# Fitting a minibinder to the sheet of a DUF3303 protein

The surface this binder covers is a stretch of β-sheet and its bordering loops, where aromatic and aliphatic side chains lie among charged ones. It belongs to our target, a DUF3303 domain-containing protein from Alcaligenaceae. The binder has 76 residues.

Target sequence: MKTYVALMFAKPEDIGTYGKEVAAAIKSVAGSRMIYVEGGAHMVAIGFATNVEEALIRSTFAKLGRSEQRTWVLPLDSAVHIDQALMDWARKQVPVSPFST

Starting binder: MFVRFIEDKDGKGVLYRLSEDYYVIFRPGKTKKGRFYLRVTMLDKERNVVDQIRIPLKEDFNSLEELLEMVKELNQ

The predicted pose of the binder on its target:
């Protein structure tokens, strides 16, 4: 299983709507295996783990680019110690993330 | 010009014009322990930093030219 990060860019007013599209793409290749979240008002980076081939991941996320909204998928460091507080947040506070509604 | 090389006090990188309102700078780096990362800085039209994150990467880019070509794919 390999780890990736999806880096998304959007305006603050669009991040909810665009974030739902990015979350759907992550779910399609990784299910619920979101392992990393970092970001601010204009950028969000979401790490995920999957067995899906990289070429399919790239094609899935390539469909999301438009105008001022972009997503870039990069290989995440698989040896990174994900911050325990961030992991606890991701497991417990899904409703507050743009991907939970 | 949507994508070009940049070098300043913060190092070498790639400048990307995301939109009329925002630029993004990508700067590859390495921690003291030798782990690779990509520093991503978003700037407004007046070049003020509005967001910055560091993304841990599995491996380095082979060159800054490789990074530039990958960023060009974001323009499609």
């Amino acid at each position: 299983m390999k780890t990736y990060v999806a880096l998304m860019f959007a305006k603050p007013e669009d991040i909810g709507t665009y974030g739902k599209e990015v979350a759907a793409a992550i779910k399609s290749v990784a299910g619920s295996r979101m392992i990393y979240v970092e970001g601010g008002a204009h950028m969000v980076a979401i790490g995920f783990a999957t067995n899906v081939e990289e070429a399919l991941i790239r094609s899935t996320f390539a469909k999301l680019g438009r105008s001022e909204q972009r997503t870039w998928v990069l290989p995440l460091d698989s040896a990174v110690h994900i911050d325990q507080a961030l992991m606890d947040w991701a497991r417990k506070q899904v409703p507050v993330s743009p991907f939970s509604t | 010009m949507f994508v070009r090389f940049i070098e300043d006090k913060d190092g070498k990188g790639v400048l990307y014009r995301l939109s009329e309102d925002y630029y993004v700078i990508f700067r590859p780096g390495k921690t003291k322990k030798g782990r690779f990362y990509l520093r991503v800085t978003m700037l407004d039209k007046e070049r003020n930093v509005v967001d910055q994150i560091r993304i841990p990467l599995k491996e380095d880019f082979n060159s800054l030219e490789e990074l530039l070509e990958m960023v060009k794919e974001l323009n499609q």

All structures here are computed, and each binding change reflects how a prediction model rates the interface, with nothing measured. Each variant is compared with the baseline, the best design up to that point. Replacements are always in the binder, while three-letter names such as Phe9 belong to the target unless marked otherwise.

## Tyrosine 16 to tryptophan

Q: Tyrosine 16, in the binder's second strand, hydrogen-bonds to Arg70. What does tryptophan do here?

A: It is predicted to improve binding greatly and joins the baseline. The indole rests against both Phe9 and Arg70. A broad ring suits aromatic and arginine neighbors, which probably outweighs the lost hydrogen bond.

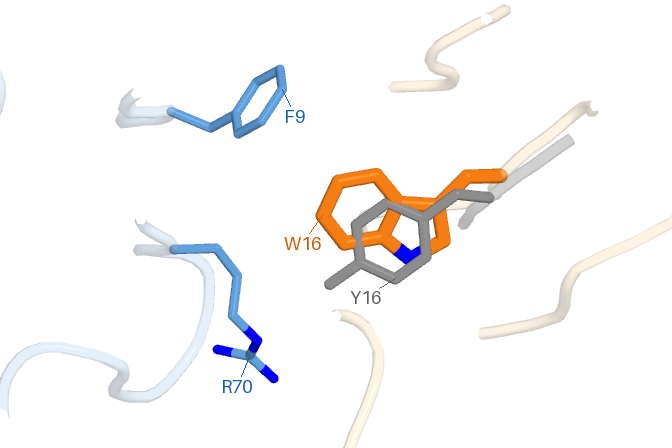
Tyrosine 16 to tryptophan beside Phe9 and Arg70, with the old side chain gray, the new one orange and target residues blue. Here and below, any dashes link polar atoms that lie close in one sampled model; the discussion ignores those that don't recur across predictions.

## Valine 40 to methionine, isoleucine 53 to tyrosine

Q: Strand residue valine 40 contacts Leu7, Phe9 and Met43, while isoleucine 53, one strand over, meets Glu38 and Met43. How do methionine and tyrosine fare?

A: The pair is computed to be highly unfavorable, and the model finds no reliable placement for the binder. Crowding near Met43 is plausible, but neither replacement can be singled out.

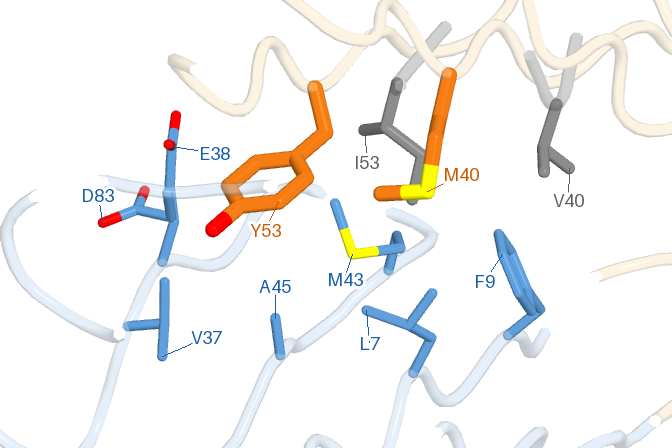
Valine 40 to methionine and isoleucine 53 to tyrosine, with Leu7, Phe9, Glu38 and Met43.

## Lysine 58 to leucine

Q: Loop residue lysine 58 lies against Pro75, and their backbones share a hydrogen bond. What happens with leucine?

A: Predicted binding is sharply impaired. The binder shifts, leucine meets His81 and Ile82 instead, and binder Arg35 loses its salt bridge to Asp77. A greasy side chain may make this loop's placement less secure.

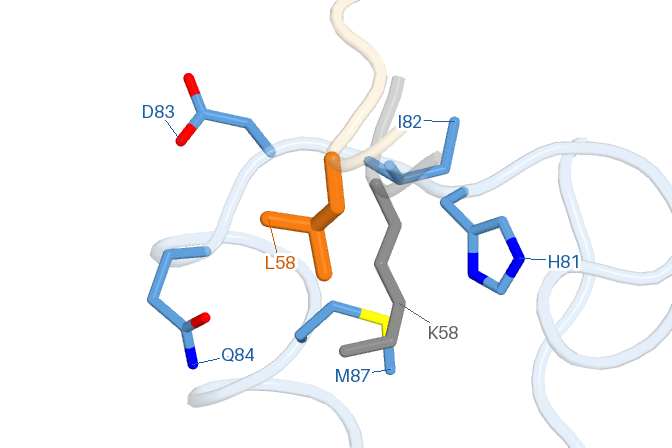
Lysine 58 to leucine near His81 and Ile82, with the old binder overlaid on the new pose.

## Leucine 18 to tyrosine

Q: Leucine 18, in the second strand, only grazes Phe9, Glu68 and Arg70. What about tyrosine?

A: This replacement is computed to be favorable and is kept. Tyrosine sits against Phe9 and Glu68 and hydrogen-bonds to the backbones of Ala10 and Glu68. Its length and polar tip seem suited to this boundary between aromatic surface and loop.

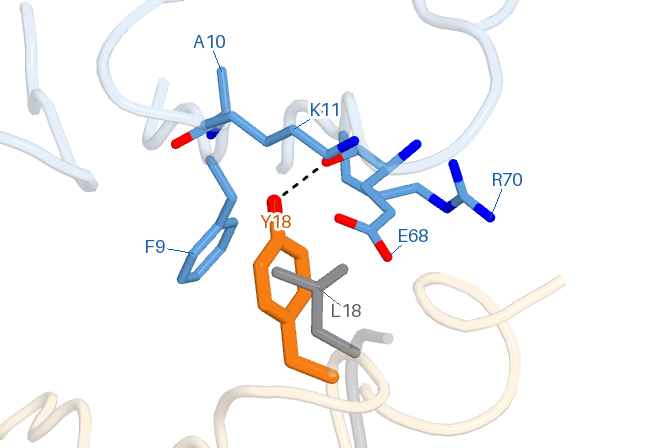
Leucine 18 to tyrosine among Phe9, Ala10, Glu68 and Arg70.

## Leucine 57 to alanine

Q: Leucine 57, in a binder loop, touches the target's Leu74. How does alanine compare?

A: It is predicted to impair binding severely. Alanine makes no lasting contact, and binder Ile55 loses Val5 and Leu7. A methyl group is probably too short to hold this hydrophobic patch together.

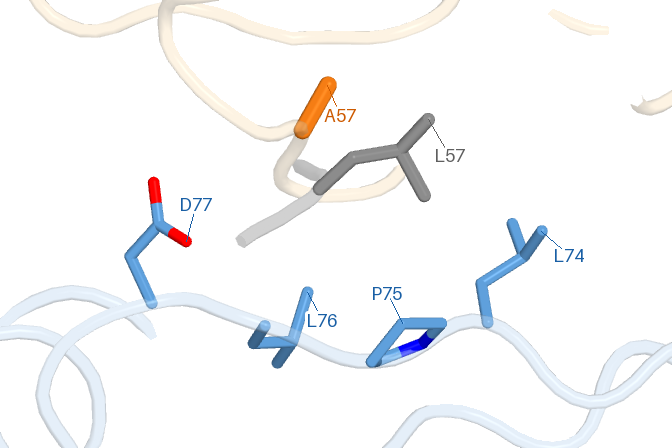
Leucine 57 to alanine beside the target's Leu74, Pro75 and Leu76.

## Methionine 70 to glycine, valine 71 to threonine

Q: Both helix residues lean on Trp72. What follows when they become glycine and threonine?

A: The computed result is very unfavorable. Both now only skim Trp72. The indole likely needs nonpolar cover, and glycine may also loosen the helix, though the two effects cannot be separated.

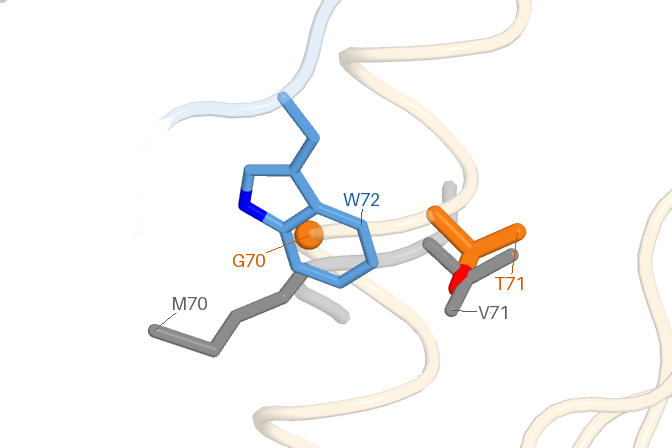
Methionine 70 to glycine and valine 71 to threonine at Trp72.

## Asparagine 75 to leucine

Q: Asparagine 75, at the helix's end, brushes Arg70. Does leucine change anything?

A: Yes, it is predicted to impair binding markedly. Leucine also just brushes Arg70, while binder Ile55 and Leu57 lose contacts elsewhere. A polar residue may suit this spot better, but the local contacts do not explain so large an effect.

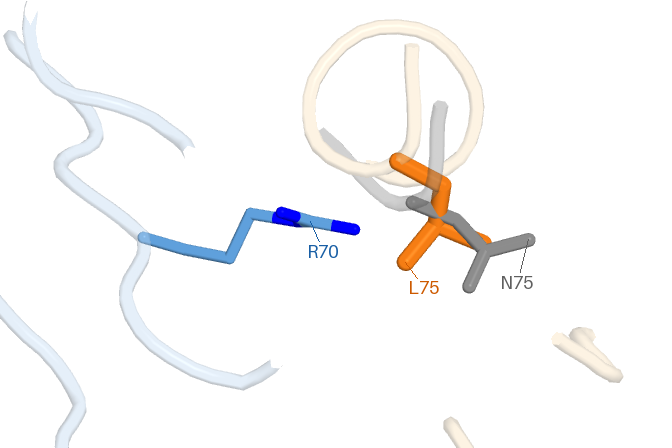
Asparagine 75 to leucine near Arg70.

## Arginine 35 to methionine, leucine 38 to isoleucine

Q: In the fourth strand, arginine 35 has slight contact with Asp77 and leucine 38 rests on Trp72. What do methionine and isoleucine bring?

A: Together they are computed to be strongly unfavorable. Neither keeps a steady target contact, and binder Pro56 loses its backbone bond to Asp77. The missing charge, the altered branching or both could be responsible.

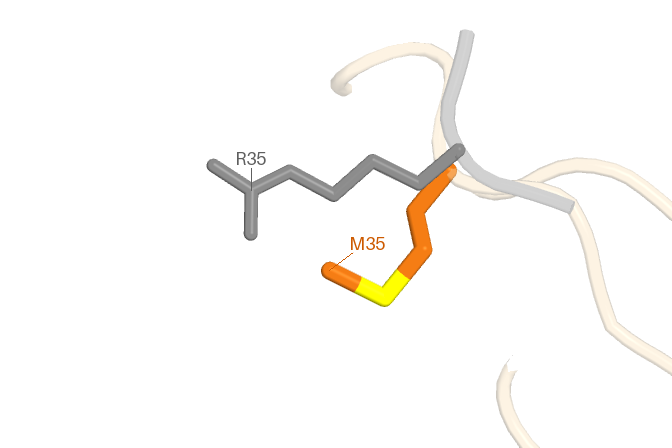
Arginine 35 to methionine, with the old binder overlaid on the new pose and no target residue near enough to draw.

## Tyrosine 18 to leucine, isoleucine 53 to valine

Q: Tyrosine 18 engages Phe9, Ala10 and Glu68, and isoleucine 53 covers Glu38, Gly39 and Met43. How do leucine and valine perform?

A: They are predicted to impair binding. Leucine forfeits the hydrogen bonds, and valine misses Gly39. The earlier single replacement at 18 suggests that losing tyrosine contributes, while valine's share is unknown.

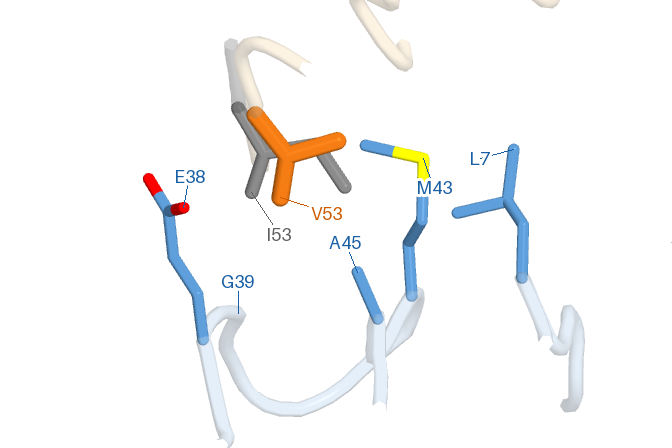
Isoleucine 53 to valine near Glu38, Gly39 and Met43.

## Arginine 35 to lysine, proline 56 to aspartate

Q: Arginine 35 lightly touches Asp77. Proline 56, in the fifth strand, contacts Tyr36 and Leu76 and bonds to Asp77 through the backbone. What comes of lysine and aspartate?

A: This variant is computed to be deeply unfavorable, with no dependable bound arrangement. An acid near Asp77 and nonpolar neighbors is a plausible cause, although lysine may contribute.

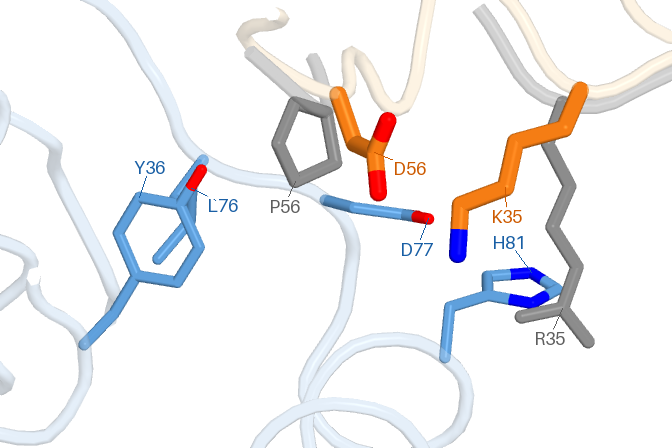
Arginine 35 to lysine and proline 56 to aspartate near Tyr36, Leu76 and Asp77, with the variant overlaid on the earlier pose.

## Leucine 57 to glutamate

Q: How does glutamate do in place of leucine 57, which contacts the target's Leu74?

A: Predicted binding is heavily impaired. Glutamate makes only glancing contact with the target's Leu74 and Val80. Taken with alanine, this suggests the position needs both size and hydrophobicity.

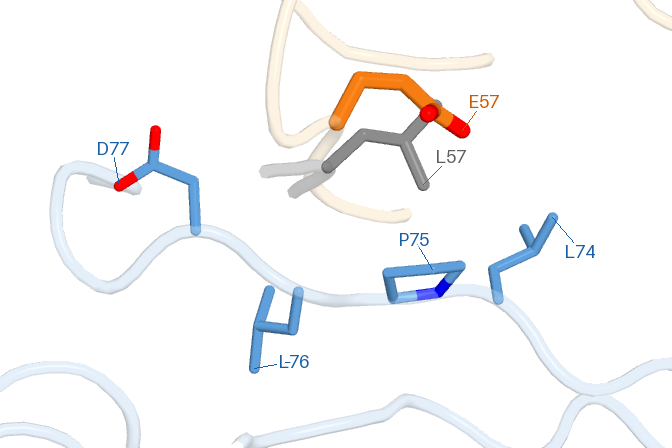
Leucine 57 to glutamate beside the target's Leu74, Leu76 and Asp77.

## Arginine 35 to methionine, asparagine 75 to glycine

Q: Arginine 35 sits at the fringe of Asp77, and asparagine 75 at the fringe of Arg70. What do methionine and glycine do?

A: The combination is computed to be very unfavorable. Methionine grazes Val80, glycine stays marginal to Arg70, and binder Pro56 again loses its bond to Asp77. Arginine may steady that edge, but it is never replaced alone.

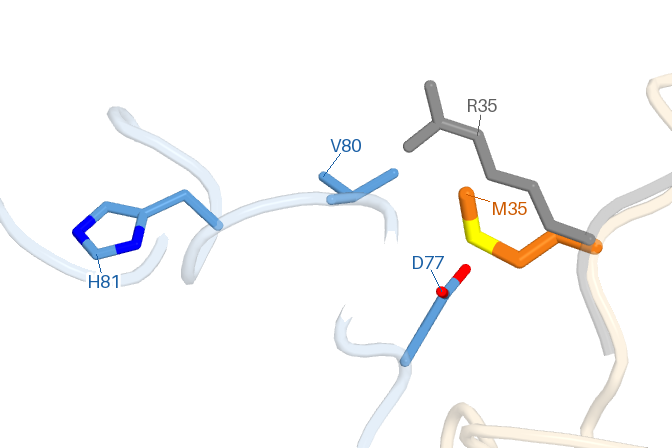
Arginine 35 to methionine near Asp77, Val80 and His81.

## Aspartate 51 to serine

Q: Aspartate 51, in the fifth strand, touches Gly40 and Met43 and hydrogen-bonds to the backbones of Ala41 and His42. What is the effect of serine?

A: It is predicted to impair binding greatly. Only the Met43 contact survives. A carboxylate can accept hydrogen bonds from successive backbone amides in a turn, which the shorter serine probably cannot match.

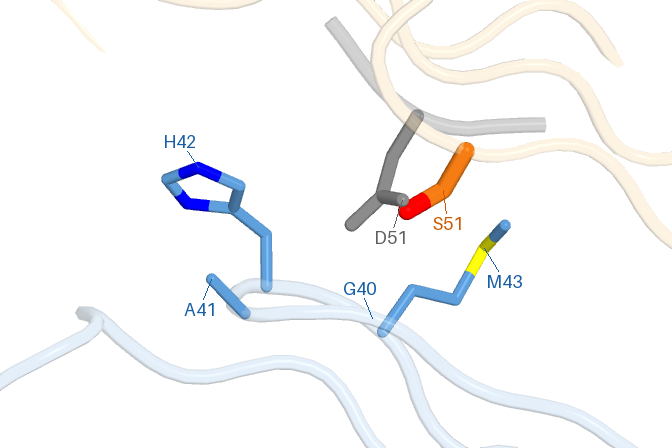
Aspartate 51 to serine beside Gly40, Ala41, His42 and Met43.

## Phenylalanine 26 to asparagine

Q: Phenylalanine 26, in the third strand, touches both Phe9 and Trp72. What happens with asparagine?

A: This is computed to be highly unfavorable, despite new hydrogen bonds to Arg70 elsewhere. Asparagine keeps Trp72 but loses Phe9. A small amide seems a poor filler between two aromatic rings.

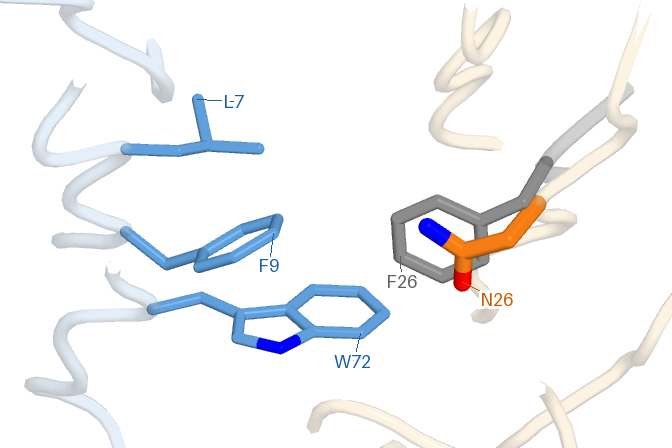
Phenylalanine 26 to asparagine among Leu7, Phe9 and Trp72.

## Isoleucine 53 to leucine, asparagine 75 to aspartate

Q: Isoleucine 53 lies over Glu38, Gly39 and Met43, and asparagine 75 skims Arg70. How do leucine and aspartate fare?

A: The pair is predicted to improve binding, and both enter the baseline. Leucine keeps Glu38 and Met43, while aspartate still only skims Arg70. Charge attraction or a better-fitting shape might help, but the contacts show no clear cause and neither replacement is tested alone.

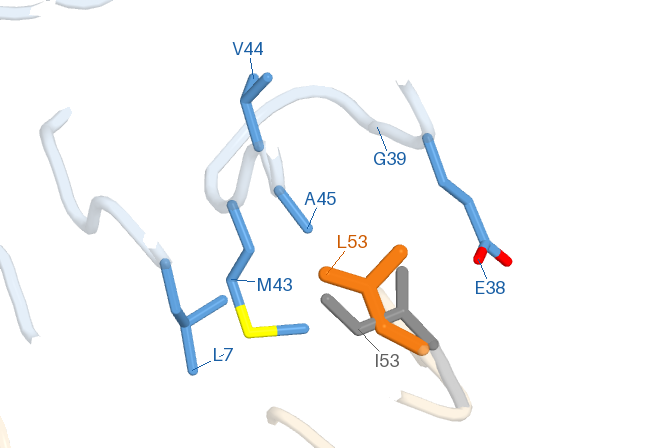
Isoleucine 53 to leucine near Leu7, Glu38 and Met43.

## Aspartate 60 to alanine, leucine 74 to phenylalanine

Q: Loop residue aspartate 60 has no regular target partner. The binder's helical leucine 74 contacts Arg70 and Trp72, with a backbone hydrogen bond to Arg70. What do alanine and phenylalanine change?

A: They are computed to be strongly unfavorable. Phenylalanine adds Phe9 and Thr71, but the binder shifts, and its Arg35 and Leu38 lose Asp77 and Trp72 respectively. The ring may be too bulky, though the still-unengaged alanine could affect its loop.

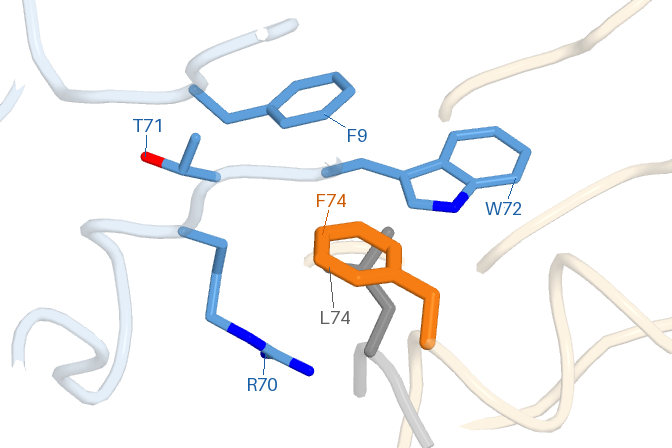
Leucine 74 to phenylalanine among Phe9, Arg70, Thr71 and Trp72.

## Proline 56 to leucine, lysine 58 to leucine

Q: Proline 56 contacts Tyr36, Leu76 and Val80, and lysine 58 contacts Pro75. Their backbones bond to Asp77 and Pro75 respectively. What if both become leucine?

A: The model predicts badly impaired binding. Both backbone bonds persist, but position 56 loses Tyr36 and Leu76. Proline's compact ring may fit better, although leucine 58 was also unfavorable alone.

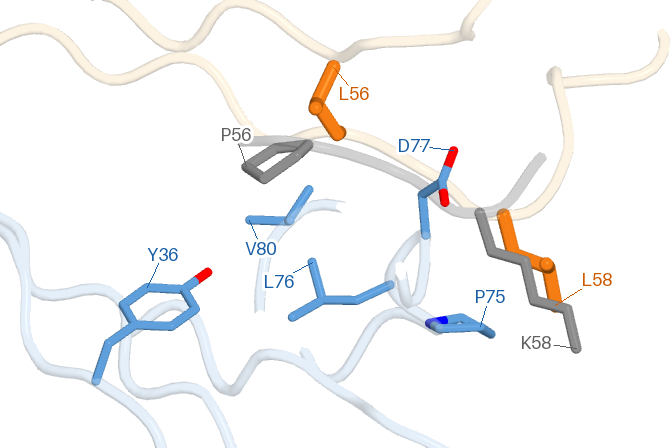
Proline 56 to leucine and lysine 58 to leucine near Tyr36, Pro75, Leu76, Asp77 and Val80.

## What this target wants

The best design carries tyrosine 16 to tryptophan, leucine 18 to tyrosine, isoleucine 53 to leucine and asparagine 75 to aspartate. Its modelled interface is confident, and its predicted binding is far better than the starting binder's.

Final binder: MFVRFIEDKDGKGVLWRYSEDYYVIFRPGKTKKGRFYLRVTMLDKERNVVDQLRIPLKEDFNSLEELLEMVKELDQ

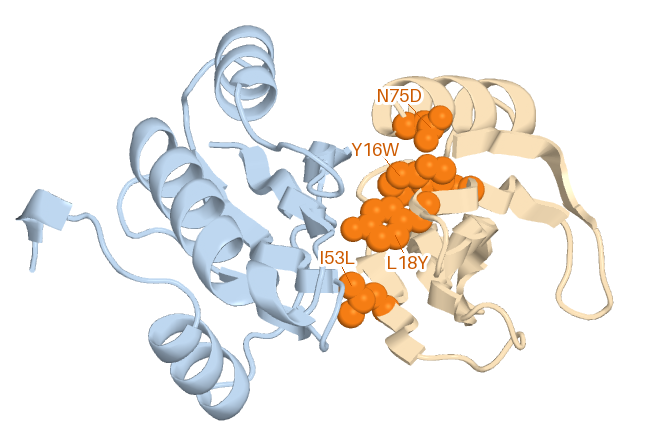
The final complex, with the target pale blue, the binder pale orange and the replaced side chains as orange spheres.

The predictions favor aromatic residues around the target's Phe9: tryptophan at binder position 16, tyrosine at 18 and phenylalanine at 26. They also favor aspartate at 51 for the Ala41–His42 turn, leucine at 57 against the target's Leu74, and lysine over leucine at 58.

Evidence from paired replacements is less specific. It supports nonpolar cover for Trp72 from binder positions 38, 70, 71 and 74, and medium-sized aliphatic residues at 40 and 53 over Met43. It also supports proline at 56, arginine at 35 near Asp77 and aspartate at 75 near Arg70.

The models argue against shrinking hydrophobic contacts or making them polar, putting leucine at 58 or 75, and adding bulk where the fit already looks close.